Changing a minibinder against a bacterial ester cyclase

The target is a bacterial ester cyclase, possibly just one domain of it, with the sequence: MNTESKASGLRAGRWLTALALAATANLANAGELVAPAVLVVDHSLPKAQLEQQILAARRYDTFWNTGDEALARAALAVDFRDNTLPAGRPQGVEGPLKASKSFRGAVPDLRCEVLQMIVAGDRVTAALRFTGHFTGKLGERQGQGEAIDFIAMDIYRIADGRIAEDWHLEDNLTFLQQAGLAAH

The starting design is a 70-residue minibinder with the sequence: MKLSLDDPEDREAAVEAAREIARKQGQKVKEIKDIWALAGSGENKLDFIADYETEDGEEVALIGRLRPED

This is the structural model for those sequences.
């Protein structure tokens, strides 16, 4: 067995790096989907359905982590509907795309972690944490490097392996306070 | 070459990976209850869900990945 290109690991003859690969599975790299820190699954669902629902949610949450619009388009249904649509955001798939561009304009290093993901029936709930620094512009306000760290809660209804609709709430008050745009 | 949970060595590697991931998150795994492949697995990688019980009695899951060393 060739051990030069691989770390230690498995029983003889096959894999040298299984534990090392597992250890790196918690590390994000370019192109990888975010993984929830805590996952709660609905054991009444067929495993194929669980897989499809988790994949859709992971793709969408990774879009919020990286800004990769292809992931949003892969995760969202063609007729996606935002049920808690913020004022001024287009309904449908273009809404999140516009929102992500705007947010990354203010916070170019924006990251999104999934603190918890819960699957129940055709719903997936994700508790998210957004971090970064306000170094860009938000409206006319130029950021001064303020640290950004706030929570959001999303609910996705999955149909045909895609997010058909969502409900979401972000702790925008905390964000605005951190950015110096609202009183504490 | 293809990673698959039908291969006993790959399955054993995934179980060990799940224990290590949980350990790094501060969890003490009592038992891996189930482990299965996720969609999006490929020839050079295997994404999986591991369903497990902690020593404190909590039942939770995690997502892990196997791949050949870089």
């Amino acid at each position: 067995m060739n051990t030069e290109s691989k770390a230690s690991g498995l029983r003889a003859g096959r894999w040298l790096t299984a534990l090392a690969l597992a250890a790196t599975a918690n590390l994000a790299n370019a192109g990888e989907l975010v993984a929830p820190a805590v996952l709660v699954v609905d054991h009444s669902l067929p495993k194929a359905q669980l897989e499809q629902q988790i994949l859709a949610a992971r793709r969408y949450d990774t879009f919020w982590n990286t800004g990769d619009e292809a992931l949003a388009r892969a995760a969202l249904a063609v007729d996606f509907r935002d049920n808690t649509l913020p004022a001024g955001r287009p309904q449908g798939v273009e809404g999140p795309l516009k929102a992500s561009k705007s947010f990354r304009g203010a916070v170019p290093d924006l990251r999104c972690e999934v603190l918890q993901m819960i699957v129940a029936g055709d719903r997936v709930t994700a508790a998210l944490r957004f971090t970064g620094h306000f170094t860009g512009k938000l409206g006319e306000r130029q950021g001064q490097g303020e640290a950004i760290d706030f929570i959001a809660m999303d609910i996705y209804r999955i149909a045909d392996g895609r997010i058909a609709e969502d409900w979401h709430l972000e702790d925008n008050l905390t964000f605005l306070q951190q950015a110096g745009l609202a009183a504490h | 070459m293809k990673l698959s949970l039908d291969d006993p060595e790959d399955r054993e590697a995934a179980v060990e990976a799940a224990r290590e991931i949980a350990r790094k998150q501060g969890q003490k795994v009592k038992e891996i209850k189930d482990i299965w492949a996720l969609a999006g697995s490929g020839e050079n990688k295997l994404d999986f869900i591991a369903d497990y019980e902690t020593e404190d009695g909590e039942e939770v899951a995690l997502i892990g990945r196997l791949r050949p060393e870089d």

All structures and outcomes here are computed predictions, and none has been measured.

Suppose A61L/P68S were present. Would the starting design become a poorer binder?

Prediction: Yes, a far poorer one. The binder's A61 rests against target L39, and their backbones hydrogen-bond, while P68 makes no lasting contact. The mutant cannot be placed reliably on the target. A bulkier leucine may disturb the backbone pairing, though losing the proline could also matter.

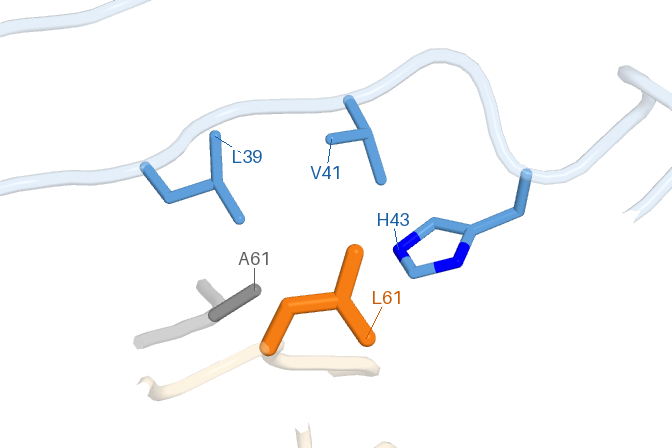
A61L beside target L39, V41 and H43, with the old side chain gray, the new one orange and target residues blue. Each close-up shows one of several predicted models, with close polar atoms joined by dashes; the description keeps to bonds found in a majority of the models.

What is the verdict on W36E/I49N: tighter, looser or the same predicted binding?

Prediction: Much looser. The binder's W36 lies against target K47, L50 and E51, and its I49 against target L39. No dependable binding arrangement emerges for the mutant. Two greasy side chains become polar at once, which probably removes useful packing.

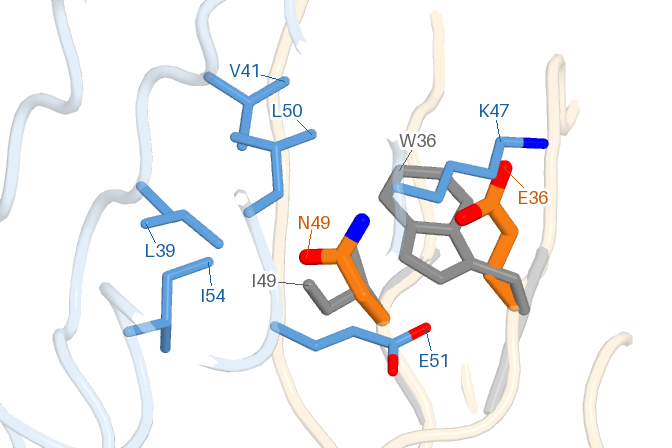
W36E/I49N laid onto the earlier pose, near target L39, K47, L50 and E51.

What outcome is expected for W36Y/L66F, relative to the best design so far?

Prediction: Likely greatly impaired. The binder's W36 covers part of a target helix, and its L66 meets target L21. Both replacements are aromatic, yet the mutant's position becomes uncertain. Shape may matter as well as greasiness at one or both sites.

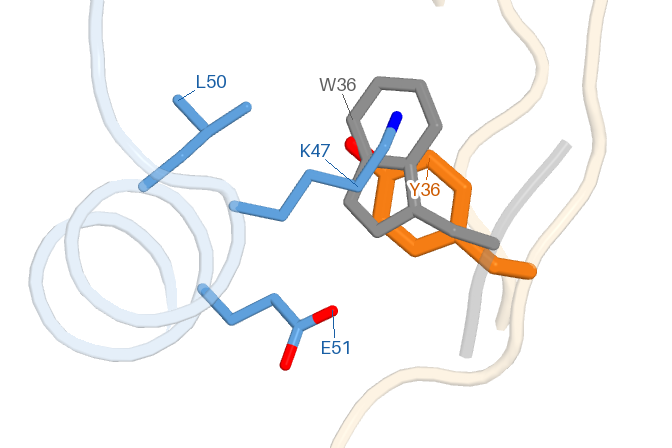
W36Y with target K47, L50 and E51.

With E16Q/R67F, would the design become a poorer binder?

Prediction: No, about as good as before. Binder position 16 has no lasting contact as either residue, and F67 only grazes target T17 and L21, as R67 does. The binder shifts, but the new ring appears to find little to grip. The starting design is kept.

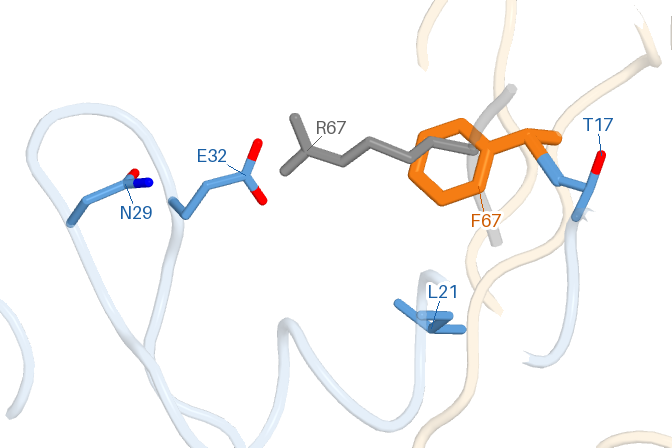
R67F near target T17, L21, N29 and E32.

Is predicted binding tighter, looser or the same with A37V/D51L?

Prediction: Looser. The binder's D51 lies against target H43 and hydrogen-bonds to it, while A37 just brushes target E51. The mutant has no reliable placement. Leucine's side chain cannot form that bond, a plausible cause, although the larger valine may contribute.

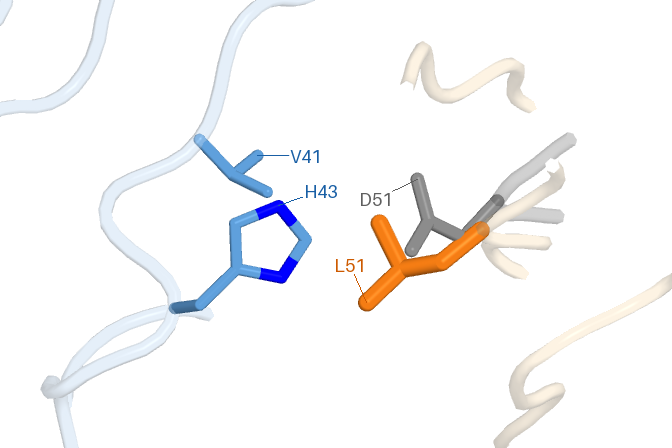
D51L beside target V41 and H43.

How is E12S/D34P expected to compare with the best design so far?

Prediction: Likely impaired. The binder's E12 and D34 form salt bridges with target R11 and K47, respectively. Both charges disappear, and the model cannot settle where the mutant sits. Proline also lacks a backbone NH and may distort the binder's first strand.

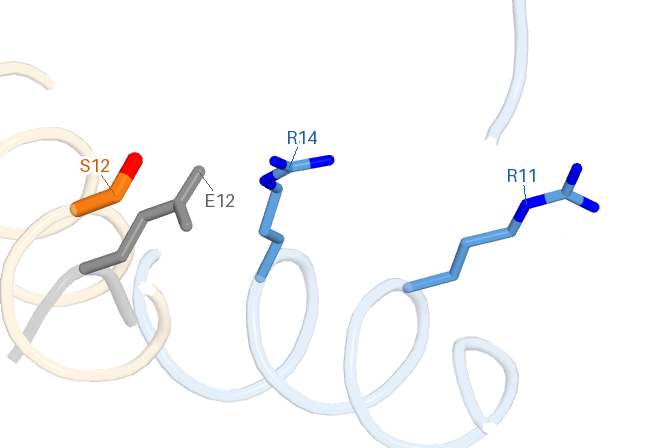
E12S near target R11 and R14.

Suppose the binder carried D10N/E69R. Would it be a poorer binder?

Prediction: No, about as good as before, so neither change is kept. The binder shifts, and N10 loses the salt bridge that D10 makes with target R14. Binder position 69 finds no regular partner with either charge. That bridge seems dispensable here.

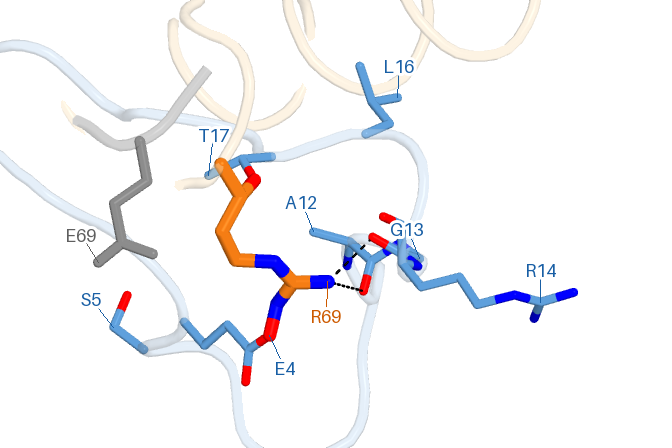
E69R near target A12, R14, L16 and T17.

Does I49D/E69Q give tighter, looser or the same predicted binding?

Prediction: Much looser, with no trustworthy arrangement on the target. The binder's I49 meets target L39, whereas its E69 has no lasting contact. Aspartate beside a leucine is the likelier culprit, since burying a charge is costly, and I49N also appears in a much poorer mutant.

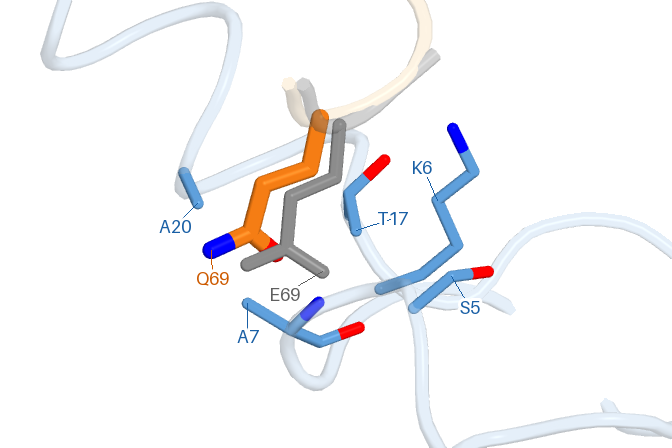
E69Q laid onto the earlier pose, near target S5, K6, A7, T17 and A20.

What is expected of K2R/L66N against the best design so far?

Prediction: Likely impaired, with an uncertain placement. The binder's K2 only skims target R14, and arginine keeps its charge. The binder's L66 rests on target L21, which polar asparagine suits poorly. Together with the L66F mutant, this suggests leucine fits well here, though neither change is tested alone.

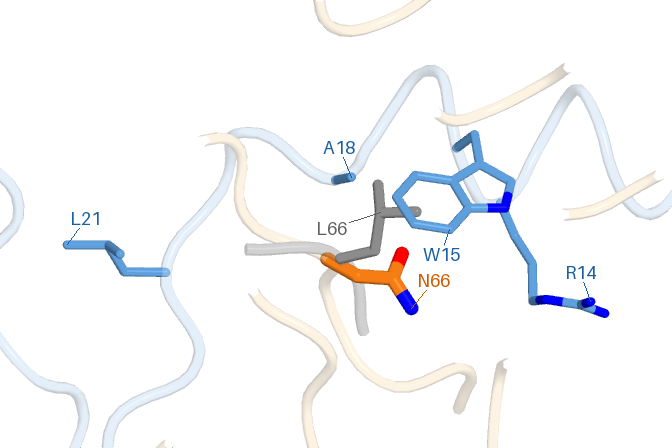
L66N near target R14, W15, A18 and L21.

Would V60T/E69M make the design a poorer binder?

Prediction: Yes, a poorer one that cannot be positioned with confidence. The binder's V60 hardly reaches target L39, and E69 has no regular partner. These sparse contacts do not explain the loss.

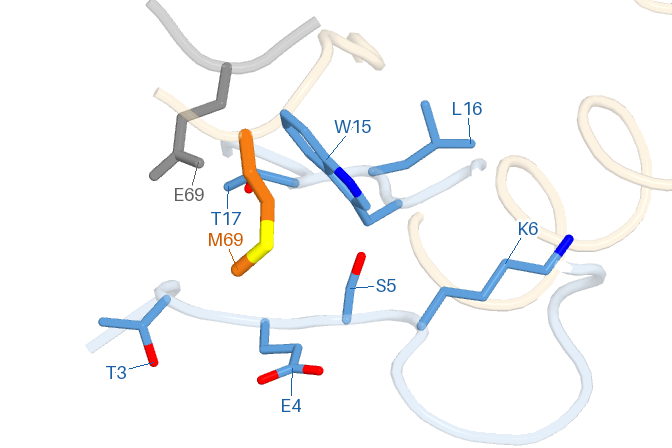
E69M near target E4, S5, W15, L16 and T17.

What is the verdict on D7N/E69K: tighter, looser or the same predicted binding?

Prediction: About the same, and the starting design stays. The binder's D7 forms a salt bridge with target R14, but in the shifted mutant neither N7 nor K69 holds a contact. Again, one bridge to this arginine appears expendable.

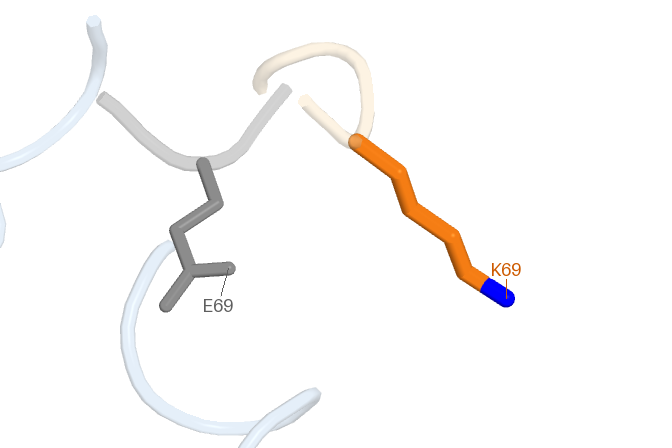
E69K, with the old binder laid onto the new pose and no target residue close enough to draw.

What outcome is expected for D51M/I63N, relative to the best design so far?

Prediction: Likely greatly impaired, and the mutant's location is unresolved. Methionine is a poor substitute for the binder's D51 in hydrogen-bonding to target H43. The binder's I63 nestles against target P36, L39 and R58, so asparagine brings polarity to a largely greasy patch. Either change could be responsible.

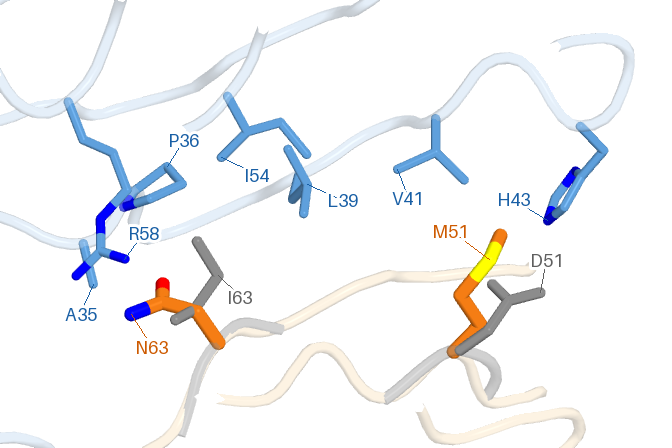
D51M/I63N laid onto the earlier pose, near target P36, L39, H43 and R58.

Suppose A17T/A61W were present. Would the design become a poorer binder?

Prediction: Yes, a poorer one, without a reliable placement. The binder's A17 has no lasting target contact, while A61 pairs backbones with target L39. Both mutants that enlarge A61 fare badly, suggesting little room there, although each carries a second change.

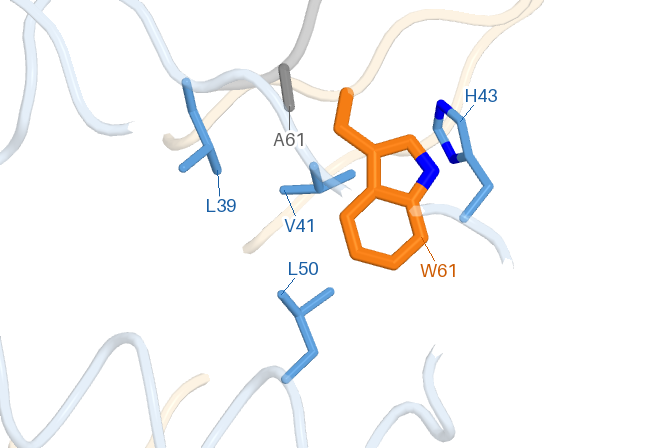
A61W beside target L39, V41, H43 and L50.

Is predicted binding tighter, looser or the same with P8E/R65V?

Prediction: About the same, so the changes are dropped. Binder position 8 holds no contact before or after. The binder's R65 lies against target E32, whereas V65 meets target L21. As the binder shifts, its D47 gains a salt bridge with target R58, so gains may offset losses.

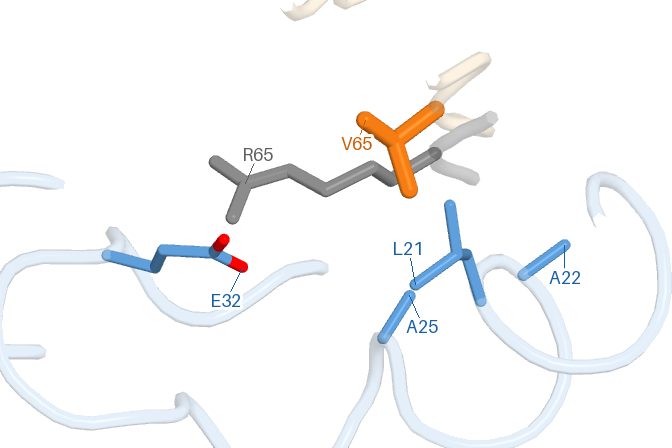
R65V near target L21, A22, A25 and E32.

How is G40D/E59R expected to compare with the best design so far?

Prediction: Likely greatly improved, and this mutant becomes the best design so far. Neither the binder's G40 nor its E59 has a lasting contact. D40 still has none, but R59 lies against target H43 and hydrogen-bonds to it, as a long hydrogen-bond donor can. The binder also shifts: its L3 meets target L16, and its D7 and D10 form salt bridges with target R11. R59 is the more obvious contributor, but its effect cannot be separated from that of D40.

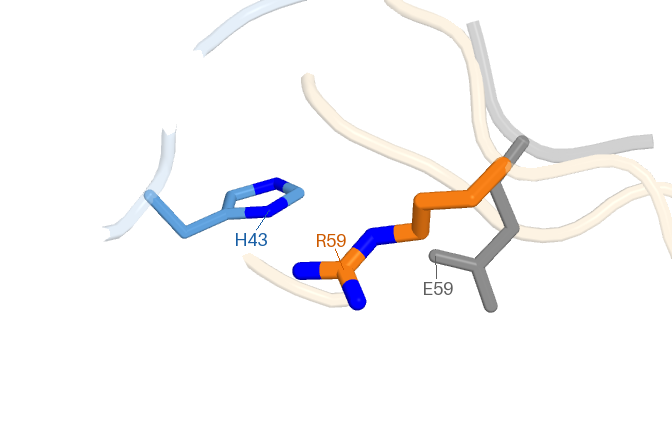
E59R beside target H43.

Suppose D7E/A17G were added to that design. Would it become a poorer binder?

Prediction: No, a better one, and both changes are kept. The binder's D7 lies against target R11 in a salt bridge, whereas E7 only grazes it. The binder's A17 brushes target A7 and A18, and G17 brushes only A18. Elsewhere, binder E9, A13 and F48 gain packing against target G9, L16 and A18, respectively, while binder I63 loses target R58 and binder L66 loses target A18. The changed residues' own contacts do not explain the gain, though glycine may leave room for neighbors to settle closer.

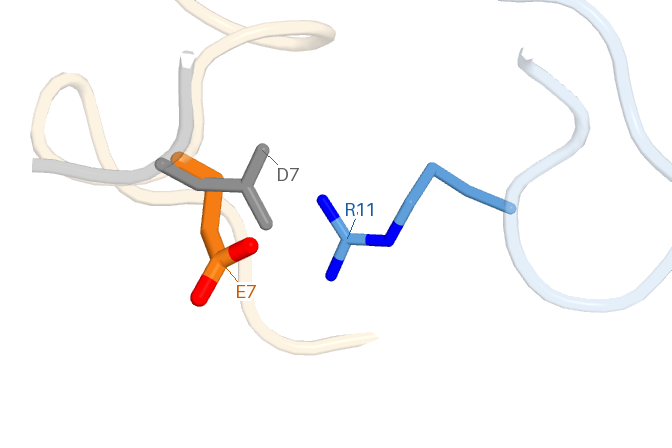
D7E beside target R11.

The best design overall carries D7E/A17G/G40D/E59R. It is predicted to bind far better than the starting design, with a confidently modelled interface. Its sequence is: MKLSLDEPEDREAAVEGAREIARKQGQKVKEIKDIWALADSGENKLDFIADYETEDGERVALIGRLRPED

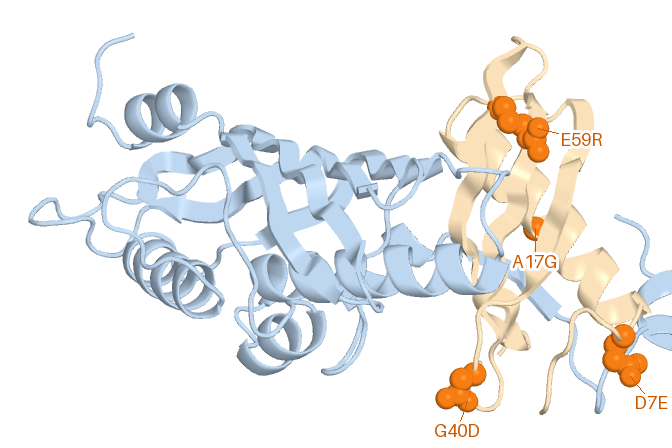
The final complex, with the target pale blue, the binder pale orange and side chains that differ from the start as orange spheres.

What do the predictions favor in a binder for this target?

They favor backbone pairing supported by well-fitted nonpolar side chains. In the final model, binder A61, I63, R65, R67 and E69 form backbone hydrogen bonds with target L39, L21, L19, T17 and W15, respectively. Around target L39, the binder seems to need a small residue at 61 and greasy isoleucines at 49 and 63. Binder W36 supplies a broad ring against target K47 and L50, while binder L3, A13 and L66 gather around target L16.

Polar partners complete the predicted interface. Binder D51 and R59 both hydrogen-bond to target H43, and binder D10, D34 and R65 form salt bridges with target R11, K47 and E32, respectively. The starting design's individual bridges to target R14 appear less important.

The predictions argue against bulk at binder position 61, polar residues at 49, 63 or 66, nonpolar replacements for D51, and proline at 34. They also favor keeping W36 and L66 over the other aromatic residues tried there. Because every mutant carries two changes, these preferences remain inferences.